Researcher: This site is a mostly helical surface where greasy leucine, valine and methionine side chains lie among charged glutamates. How does a nanobody cover the first kind without paying too much to strip water from the second? The target is a cytoplasmic protein, possibly just one domain of it.

Target sequence: MLEPENMIKLANMKMPFGKYAGRCLIDLPEEYLLWFDKKGFPKGELGKLLQLCLALKVEGLEEVIRPLKRM

Starting nanobody: EVQLVESGGGLVQPGGSLTLSCAASGFTFSSALLAWYRQAPGKKRELVAAIEASGGTSYMDSVKGRFTISRDNAKNSVYLQMNSLRAEDTAVYYCARVLITVIVTISWGQGTLVTVSS

This is the structural model for those sequences.
């Protein structure tokens, strides 16, 4: 299943650029993701993960992802 | 076809308890992410609790310590135990199967009404 890999990436992958560089993708503010929605998401895997991140936040599901962080 | 059937809603006094049940079919239950959402009149539907296939749970802040989500894979059922109920918990409660792929896809039950009234 590809779904577990994407969830793990959202919890552990770091934003590679911008105002919130170094932050886990799931920890990006919803406002920032909405800005990408308006201006366009990055191409490729990062853009797909950011779109998924926004969808999870809109549905209230981000707390399902946070426990997948490595502590 | 995904089917989710809620039961157990009703009228209850503040401070009371209620158990919601959801019988599921049409998907591999034991590997699924299950959730309870609720929608109060005039408000957006909101996540109440979720339970992963692993048994990991999460809750919205306002229900932590009062509500418990659980699953029984042998019965293809998910439950919401609601304790210390408050008027603000009044809503239609929906059982949901959440599928996270490249997108989020949610299959919904019909809903069961919980009314908390003094």
């Amino acid at each position: 299943m590809l779904e577990p890999e994407n969830m793990i990436k959202l919890a552990n992958m770091k934003m590679p650029f911008g105002k919130y560089a170094g932050r886990c993708l799931i920890d990006l503010p919803e406002e920032y993701l909405l800005w990408f929605d308006k201006k366009g998401f990055p191409k490729g895997e990062l853009g797909k993960l950011l779109q998924l991140c926004l969808a999870l936040k809109v549905e209230g599901l981000e707390e399902v992802i946070r426990p997948l962080k490595r502590m | 076809e995904v089917q989710l059937v809620e039961s157990g809603g009703g009228l209850v006094q503040p401070g009371g308890s209620l158990t919601l049940s959801c019988a599921a079919s049409g998907f591999t239950f034991s590997s699924a992410l299950l959730a309870w959402y609720r929608q109060a009149p005039g408000k957006k539907r909101e996540l109440v609790a979720a339970i992963e296939a692993s048994g990991g749970t999460s809750y919205m802040d306002s229900v932590k310590g009062r509500f418990t989500i659980s699953r029984d894979n042998a019965k293809n059922s998910v439950y919401l135990q609601m304790n210390s109920l408050r008027a603000e918990d009044t809503a239609v409660y929906y059982c949901a199967r959440v599928l996270i792929t490249v997108i989020v896809t949610i299959s919904w039950g019909q809903g069961t009404l919980v009314t908390v009234s003094s």

Modeller: The structures and binding changes discussed here are computed predictions, not observations. Numbering runs straight along each chain, without an antibody scheme. At the start, the binder's CDR3 loop sets I100 against target M7, L52 and L56, V104 against target A55 and L56, and I106 against target E59, while its T101 backbone hydrogen-bonds to target N6. Binder L33 and E52 meet target V64, and binder S58 meets target E63. In the binder's framework, Y37 hydrogen-bonds to the backbone of target E59, and L47 rests on target G60 and L61.

Researcher: Call the best design so far the template, with each mutation made on it. Might the variant with V to K at position 104 be expected to bind the target more poorly?

Modeller: Yes, poorer binding is expected. The valine lies on target A55 and L56, and the lysine design has no reliable pose. A charged side chain probably suits that nonpolar patch badly.

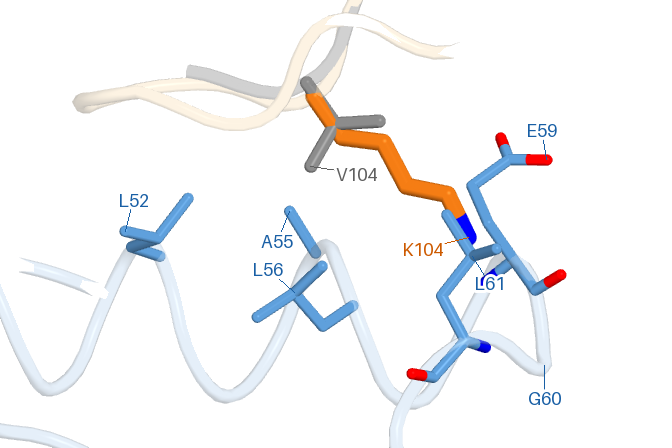
V to K at position 104, overlaid on the template's pose near target A55, L56 and E59, with the old side chain gray, the new one orange and target residues blue. Dashes in these pictures mark polar contacts in a single prediction; the text counts only contacts that most of the models share.

Researcher: Would you expect L to M at position 33, with S to V at position 58, to loosen the binder's hold?

Modeller: No, the predicted hold tightens, and this becomes the template. In CDR1, M33 keeps the contact with target V64. In CDR2, V58 reaches target V64 as well as E63. Binder T101 picks up target M1, while binder E52 eases off target V64. Valine's extra nonpolar surface may help, but the mutations' effects cannot be separated.

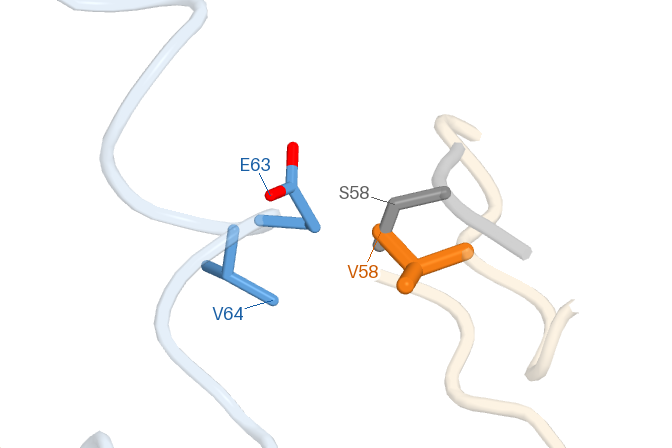
S to V at position 58, beside target E63 and V64.

Researcher: Does the binder bind better with I to F at position 100 and V to A at position 104?

Modeller: No, it is predicted to bind far worse. Both original CDR3 residues touch target L56 and its surroundings, and the new design cannot be placed with confidence. Phenylalanine may crowd one spot, or alanine may leave the other underfilled.

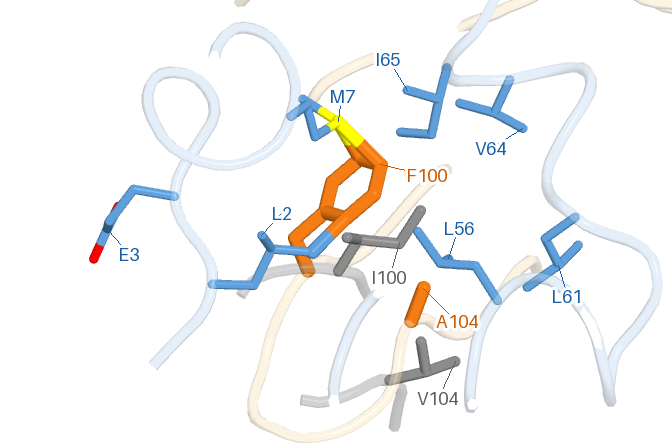
I to F at position 100 and V to A at position 104, with target M7, L56 and L61.

Researcher: Might T to Y at position 101 make for poorer binding?

Modeller: Yes, poorer binding is expected. This CDR3 residue keeps its backbone hydrogen bond to target N6, but trades target M1 for L2 and E3. That exchange does not clearly explain the decline.

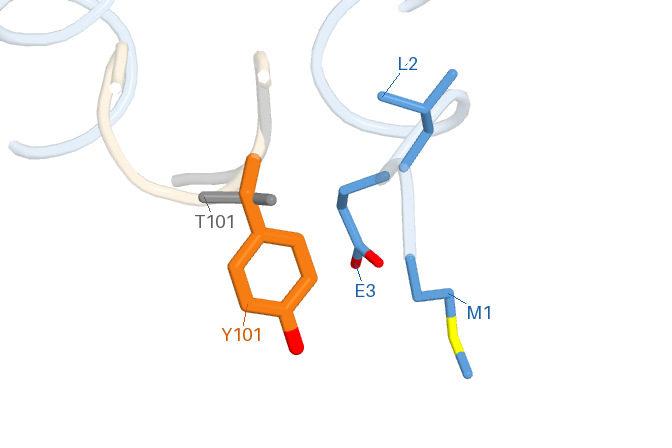
T to Y at position 101, with target M1, L2 and E3.

Researcher: Would you expect I to T at position 103 and I to R at position 106 to loosen the hold?

Modeller: Yes, the modelled hold loosens greatly. In the template, I103 only grazes target L52, and I106 lies against target E59. No dependable pose emerges for the new design. Both mutations make CDR3 more polar, which may raise the cost of burying it.

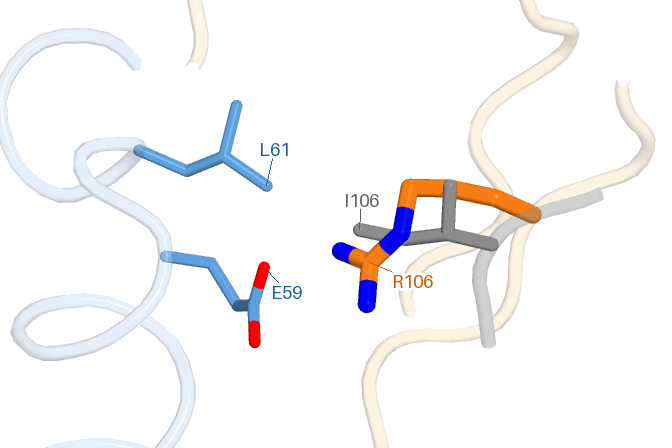
I to R at position 106, with target E59 and L61.

Researcher: Is binding better with I to W at position 100 and T to W at position 101?

Modeller: No, far worse in the prediction. The template's I100 nestles among target M7, L52 and L56, while its T101 touches target M1 and hydrogen-bonds to target N6. With the tryptophans, the binder's placement becomes uncertain. Two such large rings side by side may be more than this part of the site can hold.

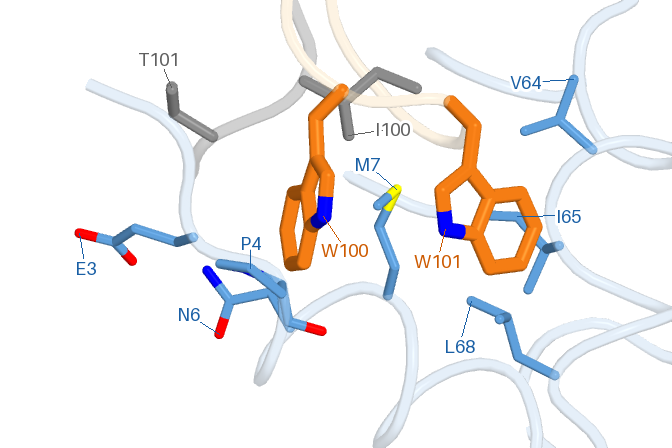
I to W at position 100 and T to W at position 101, overlaid on the template's pose near target E3, N6 and M7.

Researcher: Might the design with I to Y at position 106 be expected to bind more poorly?

Modeller: Yes, much poorer binding is expected. The isoleucine's contact with target E59 gives way to an uncertain pose. Glutamate has a nonpolar stem beneath its charge, and a compact aliphatic group may fit there better than a large ring.

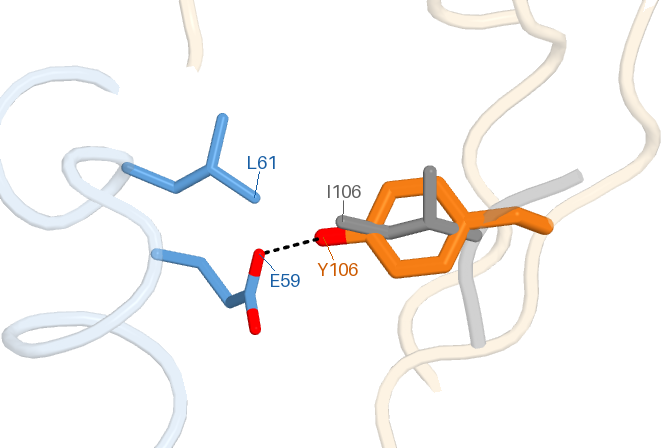
I to Y at position 106, with target E59 and L61.

Researcher: Would V to R at position 58, together with I to V at position 100, loosen the hold?

Modeller: Yes, it is predicted to loosen a great deal. Binder V58 rests on target E63 and V64, and binder I100 on the cluster around target M7, but the new design has no trustworthy pose to compare. Arginine could in principle pair with the glutamate, yet it is long and costly to dehydrate, and valine offers the cluster one carbon fewer than isoleucine. Either mutation could be responsible.

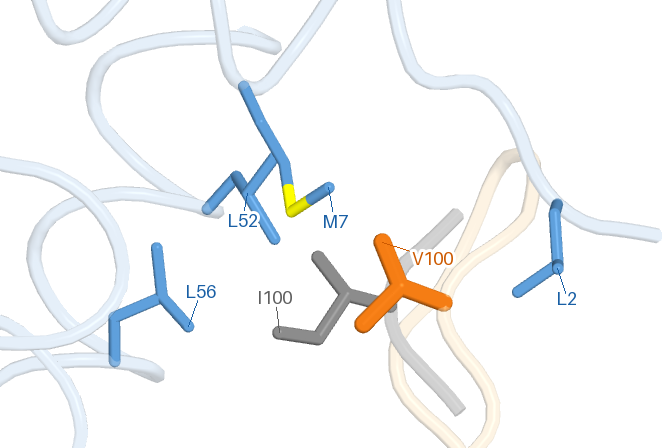
I to V at position 100, overlaid on the template's pose near target M7, L52 and L56.

Researcher: Does the binder bind the target better with E to L at position 52?

Modeller: No, predicted binding is about the same, so the template keeps its glutamate. Both side chains at this CDR2 position only brush target V64. Removing the charge apparently achieves little when the replacement makes no closer contact.

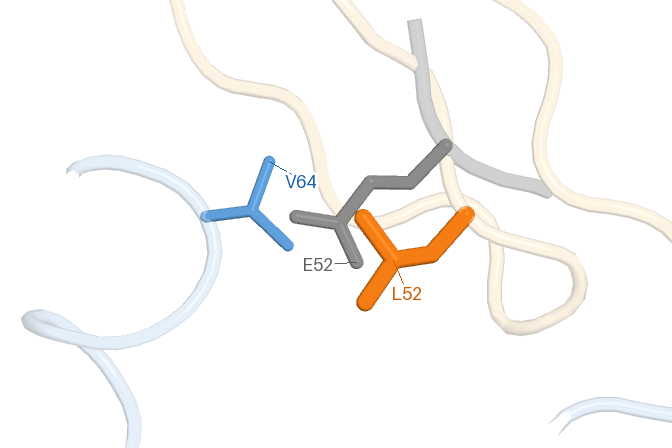
E to L at position 52, beside target V64.

Researcher: Might E to Y at position 52, with V to I at position 102, be expected to give poorer binding?

Modeller: No, it is predicted to bind far better, and both mutations enter the template. Where the glutamate hardly reaches target V64, the tyrosine lies against target M7 and V64 and hydrogen-bonds to the V64 backbone. In CDR3, position 102 stays peripheral, skimming target N6 and L52 and exchanging target E3 for K48. Binder M33 gains target M7 and the binder's framework M60 gains target E63, while binder T101 loses target M1. The contacts point to tyrosine, whose ring can cover nonpolar surface while its hydroxyl finds a polar partner, though this design alone cannot divide the credit.

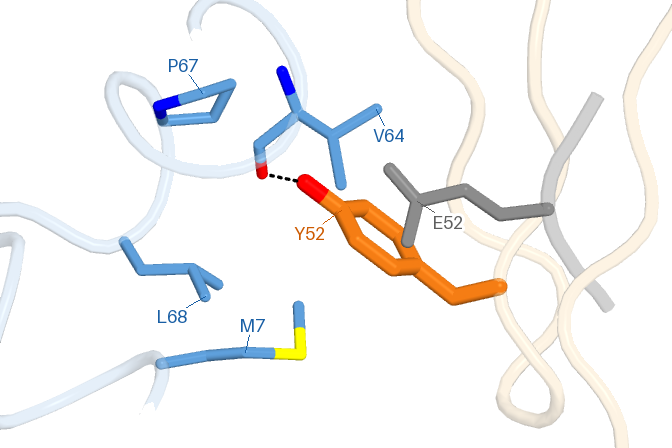
E to Y at position 52, with target M7, V64, P67 and L68.

Researcher: Would you expect Y to L at position 52 and L to M at position 99 to loosen the hold?

Modeller: Yes, the computed hold loosens sharply. Leucine gives up the tyrosine's hydrogen bond and its contact with target M7, and only grazes target V64. Binder M60 loses target E63, although binder V58 gains target P67. Neither residue at position 99 in CDR3 keeps in touch with the target, so losing the tyrosine is the likelier cause. I102 is still present, which suggests it cannot sustain the earlier gain by itself.

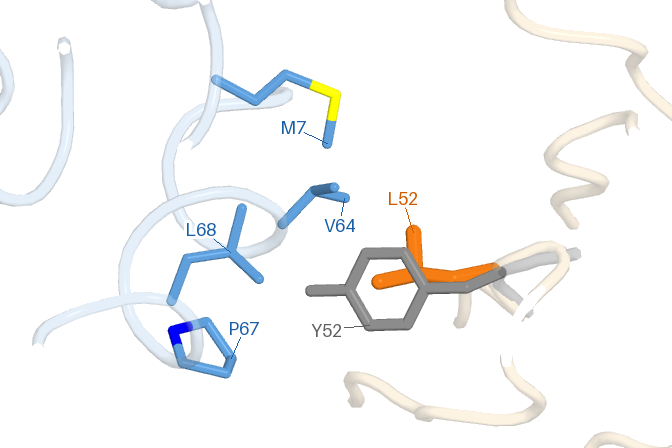
Y to L at position 52, with target M7, V64, P67 and L68.

Researcher: Is the target bound better with V to W at position 98 and T to Y at position 101?

Modeller: No, predicted binding is far worse. In the template's CDR3, V98 touches target L61 and the T101 backbone hydrogen-bonds to target N6, whereas the new design settles into no reliable arrangement. Tyrosine at 101 is unfavorable by itself on an earlier template, and tryptophan may add crowding near target L61.

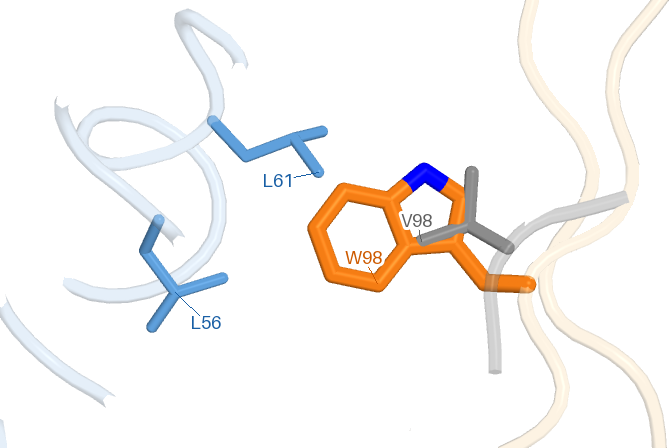
V to W at position 98, overlaid on the template's pose near target L56 and L61.

Researcher: Might the design with V to L at position 104 bind more poorly?

Modeller: No, better binding is expected, and this becomes the template. Leucine keeps the valine's contacts with target A55 and L56 and extends to target E59 and L61. As the only mutation, it accounts for the gain. Its extra carbon and longer reach probably fill the patch more completely, without the charge that lysine brings.

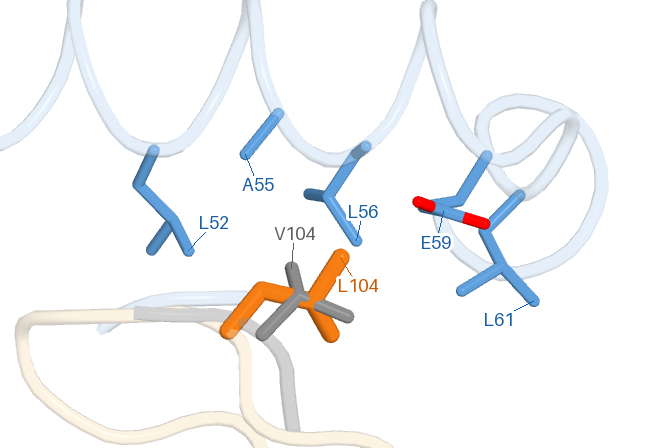
V to L at position 104, with target A55, L56, E59 and L61.

Researcher: Would you expect L to I at position 99 to loosen the hold?

Modeller: No, the predicted hold is essentially unchanged, and the template keeps leucine. Neither side chain makes a lasting contact with the target, so exchanging one isomer for the other probably alters little at the interface.

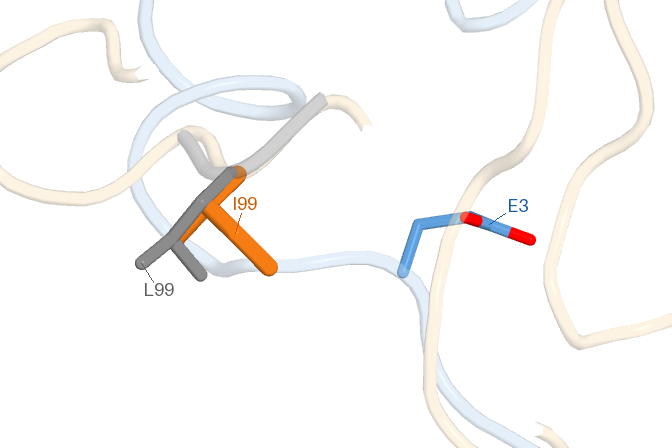
L to I at position 99, with target E3.

Researcher: Does the binder bind better with L to Y at position 99 and L to F at position 104?

Modeller: No, it is predicted to bind far worse. Phenylalanine retains all of the leucine's partners at 104 and adds target L52, while binder V58 gains target V64 and binder V98 gains target L61. Position 99 still has no consistent partner. These contacts do not explain the loss. The ring at 104 might strain the fit, or the tyrosine might disturb the loop, but touching more of the target evidently does not guarantee a better prediction.

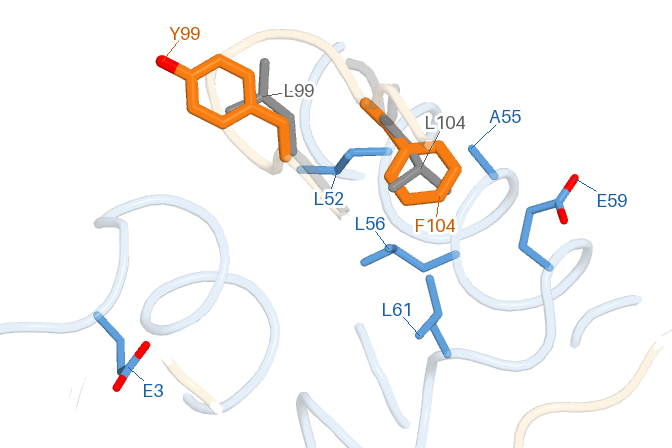
L to F at position 104 and L to Y at position 99, with target E3, L52, A55, L56, E59 and L61.

Researcher: Might I to R at position 100 and T to K at position 101 be expected to weaken binding?

Modeller: Yes, far weaker binding is expected. The template has I100 against target M7, L52 and L56 and the T101 backbone bonded to target N6, but the new design cannot be positioned reliably. Although the target has glutamates nearby, the isoleucine's own partners are nonpolar, and burying a charge among them is probably costly. The lysine's share is unknown.

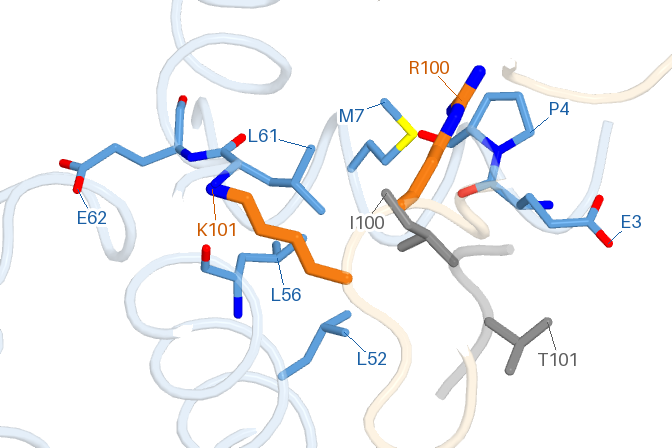
I to R at position 100 and T to K at position 101, overlaid on the template's pose near target E3, M7, L52 and L56.

Researcher: Would you expect I to R at position 106, on its own, to loosen the hold?

Modeller: Yes, the modelled hold becomes much looser. Isoleucine sits against target E59, whereas arginine only skims target E59 and L61, with no salt bridge appearing. Binder Y37 loses its hydrogen bond to the backbone of target E59 and binder V58 loses target E63, though binder Y52 gains target L68. Close packing seems to matter more beside this glutamate than an opposite charge does.

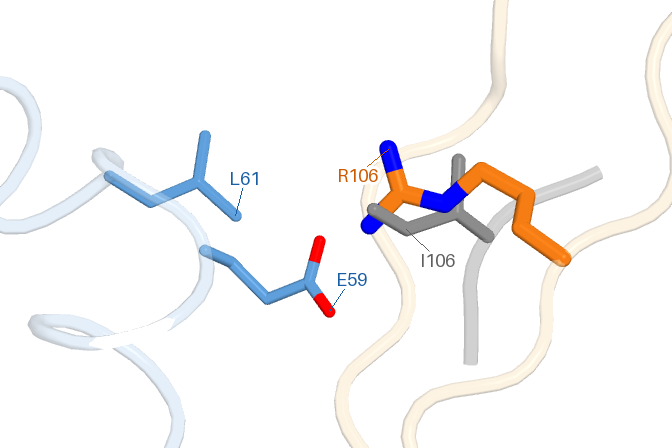
I to R at position 106, with the template overlaid on the new pose near target E59 and L61.

Researcher: Which design is best overall?

Modeller: It is the template carrying L to M at position 33, E to Y at position 52, S to V at position 58, V to I at position 102 and V to L at position 104. It is predicted to bind far better than the starting nanobody, and its interface is modelled with confidence.

Final nanobody: EVQLVESGGGLVQPGGSLTLSCAASGFTFSSAMLAWYRQAPGKKRELVAAIYASGGTVYMDSVKGRFTISRDNAKNSVYLQMNSLRAEDTAVYYCARVLITIILTISWGQGTLVTVSS

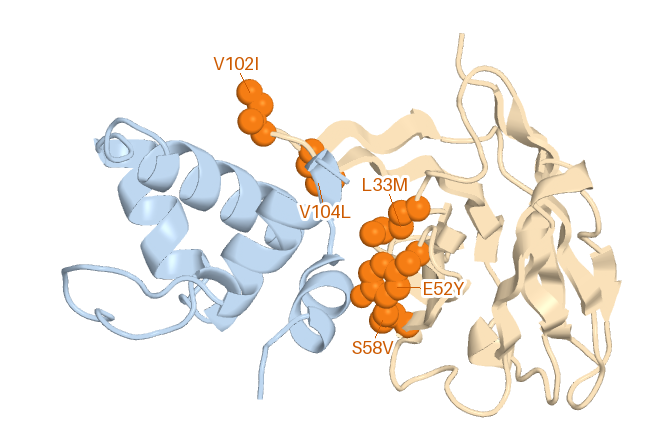
The whole final complex, with the target pale blue, the binder pale orange and the side chains that differ from the start as orange spheres.

Researcher: What does this target want from a binder?

Modeller: The predictions favor medium-sized aliphatic side chains in CDR3: isoleucine at 100 against target M7, L52 and L56, leucine at 104 across target A55, L56, E59 and L61, and isoleucine at 106 against target E59. At binder position 52 they favor tyrosine, which covers target M7 and V64 and bonds to the V64 backbone. Binder M33 shares that patch, binder V58 and M60 rest on target E63, and binder Y37 and L47 cover target L61. The other hydrogen bonds also involve backbone, joining binder Y37 to target E59 and binder T101 to target N6.

The predictions disfavor answering the target's glutamates with positive charge, since every design that adds lysine or arginine fares worse. So does every design that adds an aromatic ring to CDR3, although only those at 101 and 106 are seen in isolation. Smaller residues at 100 and 104 look unpromising too, but each appears only alongside another mutation. The favored binder offers snug, uncharged packing, with a ring at 52 where it can both pack and form a hydrogen bond.